The starting design was a nanobody modelled against a reductase C-terminal domain-containing protein from Parvibaculum sp. Structures and outcomes alike were computed, so nothing said here about binding comes from a measurement. Numbering runs sequentially along each chain rather than following an antibody scheme.

Target: MPWFWSDQYDLKLQIVGLSAGYDEVVVRGDPENERSFAVFYLKDGVMIASDAVNRAPEHMMSRRLIAAKAKIPAAKLADESINMKDMAE

Starting design: QVQLQESGGGLVQAGGSLRLSCAASGTISIIFAMGWYRQAPGKEREFVATINLFGGTEYADSVKGRFTISRDNAKNTVYLQMNSLKPEDTAVYYCAVNLLKGVVRRGEYDYWGQGTQVTVSS

Modelled complex:
């Protein structure tokens, strides 16, 4: 069942950055089974945008990472065992 | 399995307009990118436009300002509004989609449609 297409207004979508020019997209979370996940857009390993669905920590950290032009491995971003606060540096 | 059904192709005079549609069915997975490619006889298939789940778009330089891509997430359908058509826009237009999964590389699509012919006469 496509949760994202629901008319229910229980999804909080927070968007930062401009995704145009990306070469990779990284998913953090399980969008097929949960209404909570984030999508990060990378260009040459540098985060340029993010879309967070019911994921305020991911959104807030992405704002900082994008502004800093942070280069973060896709595998680290996808790894939910790593707290978003630890993505800087 | 995803099935893609393109529609809206046809014959049109230069300067005219067409609207292509592509409906995706047969999956419970979330479709991340939906896009359009085209191939003229004797040429390689080329990128036209793409739109992602969250509304981000990209266009080939040759169609910017004339073509507009949009999508209806509830219907898993992507549209291509083609205005100010030129004879060089003549091609078979293909719909392509990829699924939202771990790592998705730009330009890598999981499923392709069979194509719809667009012919622009002078």
């Amino acid at each position: 069942m496509p949760w994202f297409w629901s008319d229910q207004y229980d999804l909080k979508l927070q968007i930062v950055g401009l995704s145009a020019g990306y070469d990779e997209v990284v998913v953090r979370g399980d969008p097929e089974n949960e209404r909570s996940f984030a999508v990060f857009y990378l260009k040459d390993g540098v985060m340029i945008a993010s879309d967070a669905v019911n994921r305020a920590p991911e959104h807030m950290m992405s704002r900082r990472l994008i502004a800093a032009k942070a280069k973060i491995p896709a595998a680290k971003l996808a790894d939910e065992s790593i707290n978003m606060k630890d993505m800087a540096e | 399995q995803v099935q893609l059904q393109e529609s809206g192709g046809g014959l049109v005079q230069a300067g005219g307009s067409l609207r292509l549609s592509c409906a995706a069915s047969g999956t419970i997975s979330i479709i991340f990118a939906m896009g359009w490619y085209r191939q003229a006889p004797g040429k390689e298939r080329e990128f036209v436009a793409t739109i992602n789940l969250f509304g981000g778009t990209e266009y080939a330089d040759s169609v910017k300002g004339r073509f507009t891509i949009s999508r209806d997430n509830a219907k898993n359908t992507v549209y291509l509004q083609m205005n100010s058509l030129k004879p060089e826009d003549t091609a078979v237009y293909y719909c392509a989609v990829n699924l939202l999964k771990g790592v998705v590389r730009r330009g890598e699509y999981d499923y392709w449609g069979q194509g719809t012919q667009v012919t622009v006469s002078s």

The nanobody's CDR3 ran alongside a target strand, its Gly102, Val104 and Arg106 making backbone hydrogen bonds with the target's Val27, Val25 and Asp23. From CDR2, Phe54 sat in a largely hydrophobic patch, while CDR1 reached the target's Tyr41 and the loop bearing Pro31 and Glu32.

The first mutant changed phenylalanine 32 to isoleucine, lysine 101 to arginine and arginine 106 to lysine. Phe32 had rested on the target's Val25 and Tyr41, Lys101 had grazed its Val27, and Arg106 had lain against its Tyr22 and Asp23. The predicted consequence for complex formation was a large loss. No reliable pose emerged, and no single edit could be blamed.

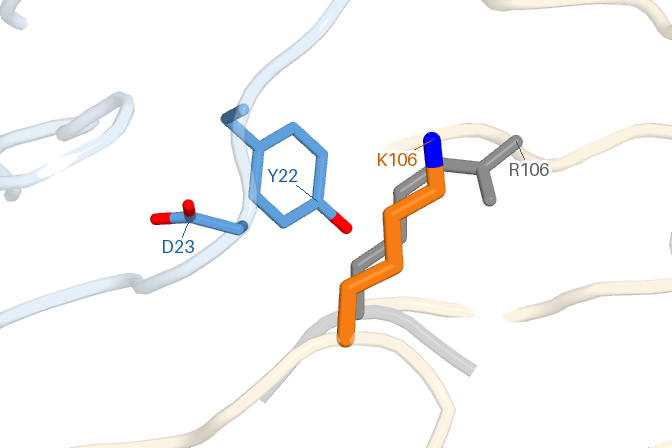
Arginine 106 to lysine beside target Tyr22 and Asp23, with the old side chain gray, the new one orange and target residues blue. Throughout, dashed lines are the polar contacts of just the one model drawn; the discussion ignores those that don't recur across predictions.

The next mutant took phenylalanine 54 to tryptophan, glycine 102 to aspartate and arginine 106 to methionine. Phe54 had contacted the target's Phe4, Leu13, Phe37, Val39, Asp51 and Val53, and the other two had paired with its strand. Compared with the working design, still the original, these edits were predicted to reduce affinity sharply. The complex could not be modelled with confidence. Crowding by tryptophan was one possibility among several.

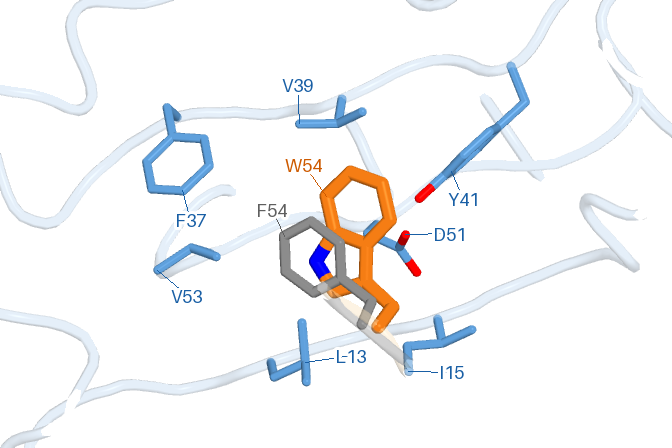
Phenylalanine 54 to tryptophan, overlaid on the earlier pose near target Leu13, Phe37, Val39 and Val53.

Glycine 102 to arginine altered a residue that had met the target's Val27 through its backbone. This mutant won on predicted affinity and became the working design. Arg102 kept the hydrogen bond and reached the target's Ala78, although the binder's Leu100 lost touch with target Phe37. The long side chain probably helped by covering helix surface that glycine could not reach.

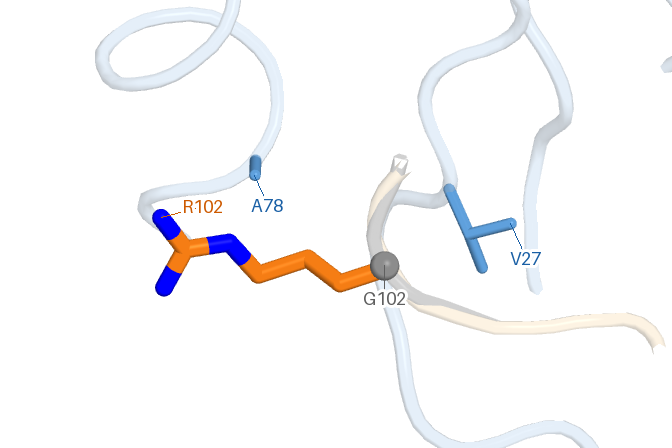
Glycine 102 to arginine, with target Val27 and Ala78.

Leucine 100 to tryptophan enlarged a side chain that had nestled against the target's Val27 and Pro31. The computed verdict was strongly destabilizing for binding. No dependable pose remained, suggesting that a space suited to leucine could not take a rigid double ring.

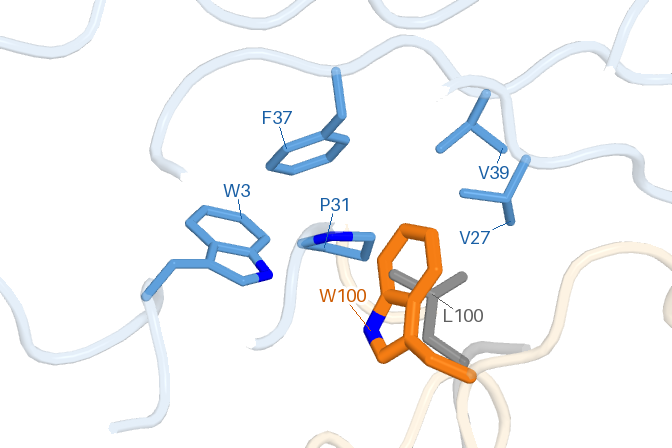
Leucine 100 to tryptophan among target Trp3, Val27, Pro31, Phe37 and Val39.

Asparagine 52 to leucine replaced a residue that had hydrogen-bonded to the target's Tyr41. For complex formation this meant a predicted gain, and the edit was carried forward. Leu52 packed against the target's Tyr22 and Tyr41, while the binder's Phe54 gave up its contact with target Val39. Nonpolar contact with the aromatic rings was apparently worth more than the hydrogen bond.

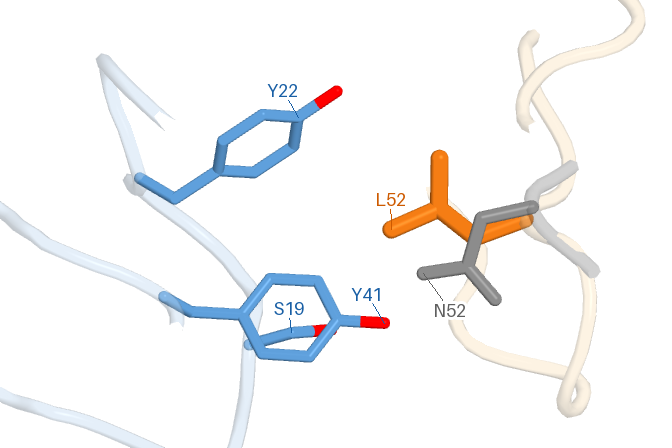
Asparagine 52 to leucine, with target Ser19, Tyr22 and Tyr41.

Arginine 106 to lysine was then made alone, where arginine had touched the target's Tyr22 and paired with the backbone of its Asp23. The edit was predicted to preserve affinity and was not adopted. Lysine made the same contacts, though the binder's Ile30 lost a backbone hydrogen bond to target Glu32. In hindsight, this edit was unlikely to have caused the first mutant's loss by itself.

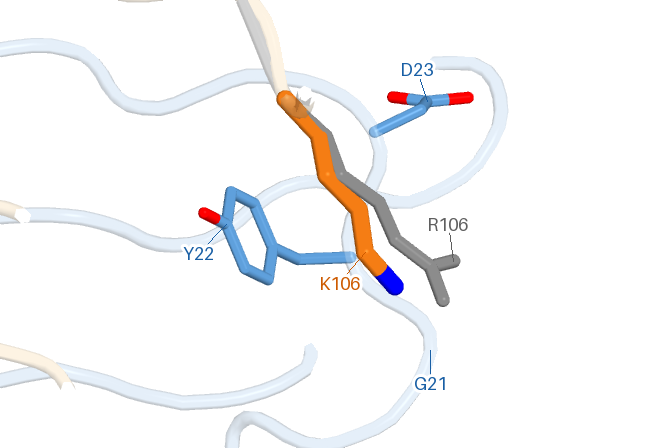
Arginine 106 to lysine, with target Gly21, Tyr22 and Asp23.

Another mutant combined arginine 102 to lysine, valine 104 to leucine and arginine 106 to lysine. The old residues had paired with the target's Val27, Val25 and Asp23, respectively, and Arg102 had also touched its Ala78. The mutant tied with the working design on predicted affinity and was set aside. Lys102 traded that alanine for a hydrogen bond to the backbone of target Gly29. The strand pairing survived, plausibly because it relied on main-chain atoms.

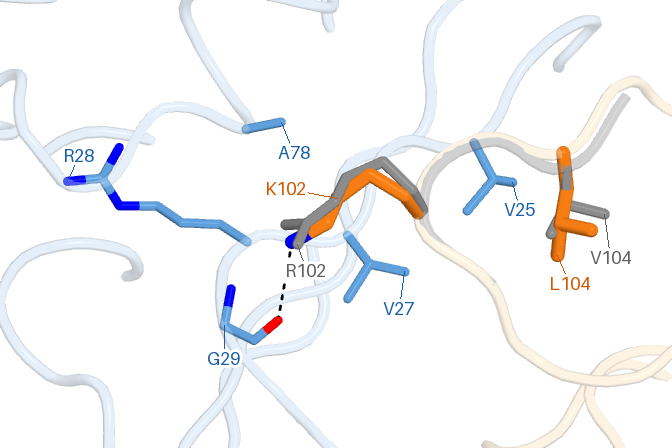
Arginine 102 to lysine and valine 104 to leucine, with target Val25, Val27, Gly29 and Ala78.

Phenylalanine 32 to tyrosine added a hydroxyl to the ring lying on the target's Val25 and Tyr41. The edit was judged severely destabilizing for modelled binding. Yet Tyr32 kept those contacts, reached target Val39 and hydrogen-bonded to Tyr41. Elsewhere, the binder's Ser29 replaced Ile30 in bonding to target Glu32, and its Phe54 lost target Phe37. The contacts did not readily explain so large a drop, though burying a hydroxyl among nonpolar groups may have been costly.

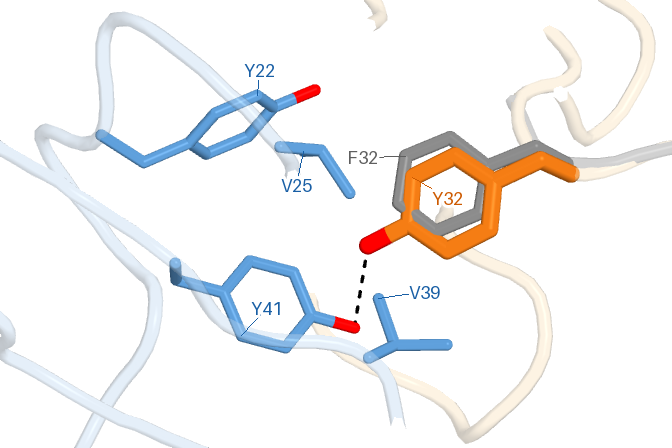
Phenylalanine 32 to tyrosine, with target Tyr22, Val25, Val39 and Tyr41.

Valine 104 to leucine, now alone, changed the residue paired with the target's Val25. It made no appreciable difference to predicted complex formation, and the working design stood. Leucine kept the backbone hydrogen bond and added no contact, which probably explained the tie.

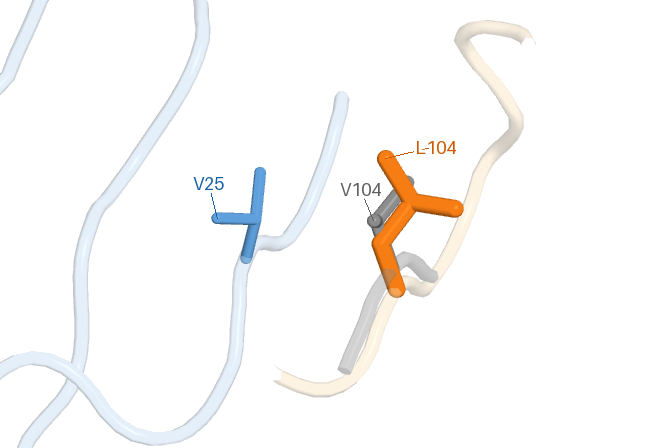
Valine 104 to leucine, with target Val25.

Valine 103 to tyrosine came next, together with valine 104 to leucine and arginine 106 to lysine. Val103 had leaned on the target's Glu24, Val104 had paired with its Val25, and Arg106 had met its Tyr22 and Asp23. The combination was predicted to enhance affinity, and all three edits entered the working design. Tyr103 left the glutamate for the target's Val26, Ala74, Ala75 and Ala78. Leu104 now packed against Val25, and Lys106 kept arginine's contacts. Since those two edits had each been neutral alone, the ring bridging strand and helix was the likeliest source of the gain, though it was never tested by itself.

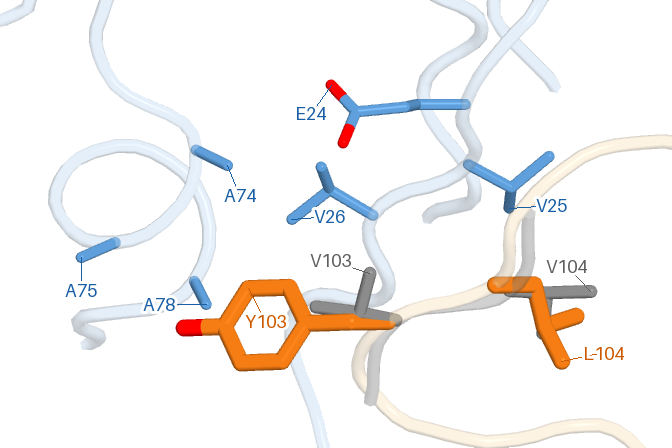
Valine 103 to tyrosine and valine 104 to leucine, with target Val25, Val26, Ala74, Ala75 and Ala78.

Threonine 27 to serine trimmed a CDR1 residue that had only brushed the target's Met1. The mutant drew level on predicted affinity and was not kept. Serine made no lasting contact, but there had probably been little to lose.

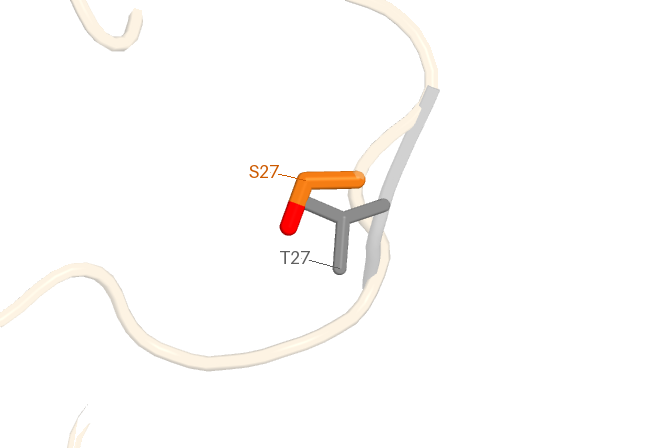
Threonine 27 to serine, with no target residue near enough to draw.

Serine 29 to arginine lengthened a residue in faint contact with the target's Pro2 and Glu32. The computed verdict was neutral for binding, leaving the working design unchanged. Arg29 formed a salt bridge with that glutamate, and the binder's Ile30 packed against it too. Charge pairs at an interface's edge compete with water, which may be why this one brought no benefit.

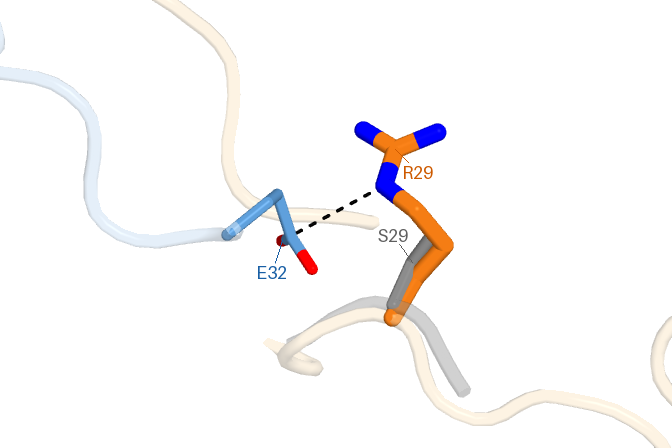
Serine 29 to arginine, with target Glu32.

The following mutant joined isoleucine 28 to threonine, glutamate 58 to aspartate and leucine 104 to methionine. Ile28 had skimmed the target's Pro2 and Glu32, Glu58 had touched its Ala20 and bonded to its Gly21 backbone, and Leu104 had held its Val25. Predicted complex formation was essentially unchanged, and the edits were dropped. Thr28 and Met104 behaved like their predecessors, the shorter Asp58 lost steady contact, and Arg102 gained hydrogen bonds to the target backbone at Val27 and Gly29. Either Glu58 mattered little or the changes offset one another.

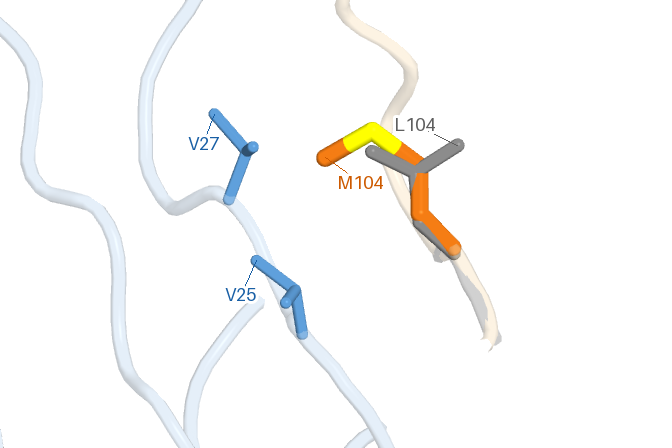
Leucine 104 to methionine, with target Val25 and Val27.

Arginine 102 to lysine was tried singly, at the residue touching the target's Val27 and Ala78. It was expected to maintain the working design's affinity, and arginine stayed. Lysine reproduced both contacts, suggesting that either long, basic side chain could serve.

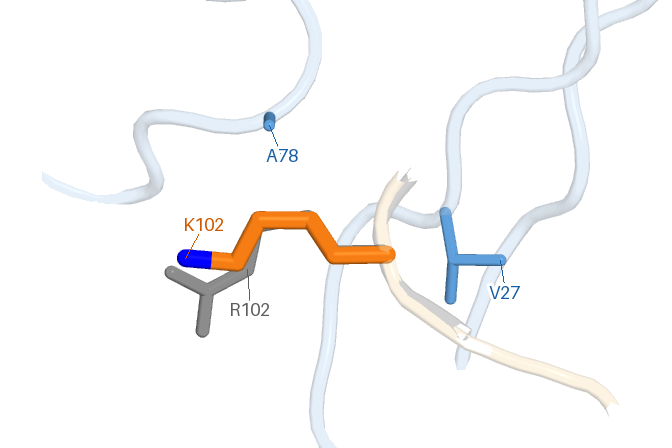
Arginine 102 to lysine, with target Val27 and Ala78.

Leucine 53 to isoleucine reshaped a side chain resting on the target's Trp5. This mutant tied on predicted affinity and was passed over. Ile53 added contact with target Phe4, while the binder's Ile30 lost its hydrogen bond to target Glu32 and its Phe32 lost contact with target Val39. These small shifts may have cancelled out.

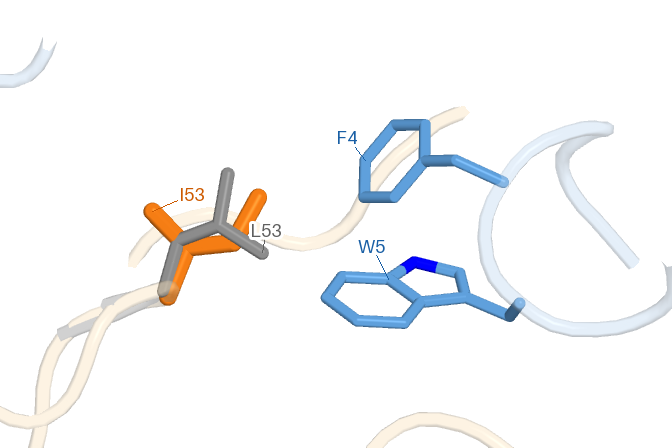
Leucine 53 to isoleucine, with target Phe4 and Trp5.

Phenylalanine 54 to tryptophan returned alongside glutamate 58 to phenylalanine and tyrosine 103 to methionine. Phe54 had occupied the target's hydrophobic patch, Glu58 had met its Ala20 and Gly21, and Tyr103 had spanned its strand and helix. The set was computed to be heavily destabilizing for binding, and no trustworthy pose was found. Both mutants carrying Trp54 had now fared this way, casting suspicion on its bulk without isolating it.

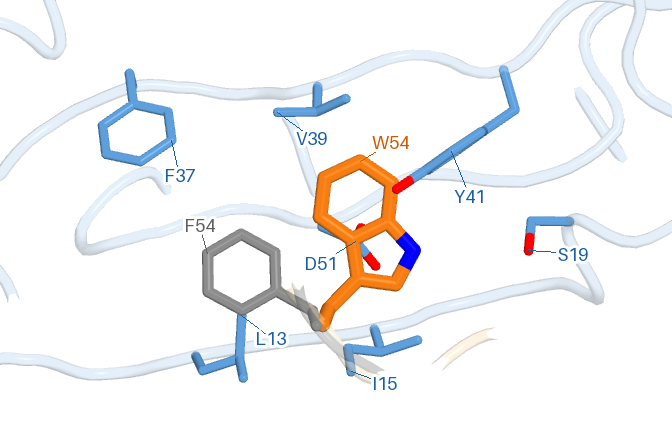
Phenylalanine 54 to tryptophan, overlaid on the earlier pose near target Leu13, Ile15, Phe37 and Asp51.

Lysine 106 to arginine restored the original residue where lysine had met the target's Tyr22 and Asp23. The predicted effect on complex formation was negligible, so lysine remained. Arginine made the same contacts, and the two again appeared interchangeable.

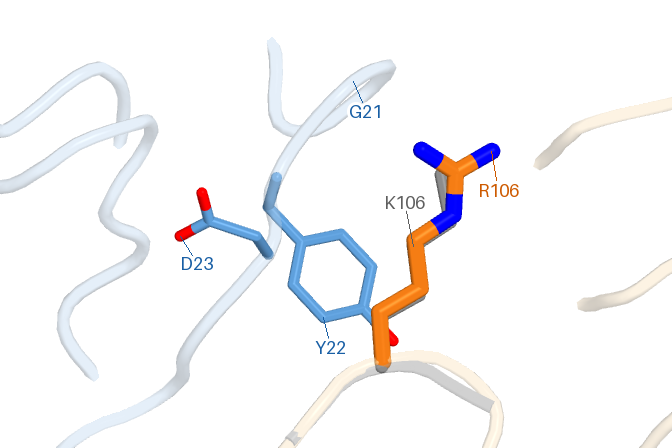
Lysine 106 to arginine, with target Gly21, Tyr22 and Asp23.

The best design overall carried Leu52, Arg102, Tyr103, Leu104 and Lys106. It had a confidently modelled interface and was predicted to bind far better than the starting design.

Final design: QVQLQESGGGLVQAGGSLRLSCAASGTISIIFAMGWYRQAPGKEREFVATILLFGGTEYADSVKGRFTISRDNAKNTVYLQMNSLKPEDTAVYYCAVNLLKRYLRKGEYDYWGQGTQVTVSS

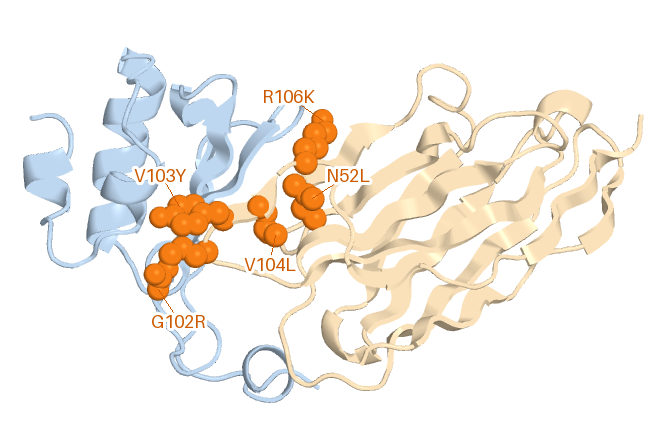
The whole final complex, with the target pale blue, the binder pale orange and the side chains that differ from the start as orange spheres.

For this target, the predictions favored a CDR3 whose positions 102, 104 and 106 paired through the backbone with the target strand from Asp23 to Val27. Arginine or lysine served at 102 and 106, and valine, leucine or methionine at 104. The preferred additions covered nonpolar surface: a long side chain at 102, tyrosine at 103 against the target's alanine-rich helix, and leucine at 52 against its Tyr22 and Tyr41.

The predictions also favored keeping the binder's Phe32, Phe54 and Leu100 on the target's hydrophobic face. They argued against tyrosine at 32 and tryptophan at 100, and less conclusively against tryptophan at 54. Edits at the CDR1 rim, even one that made a salt bridge, offered no computed advantage over the hydrophobic fit and backbone pairing already in place.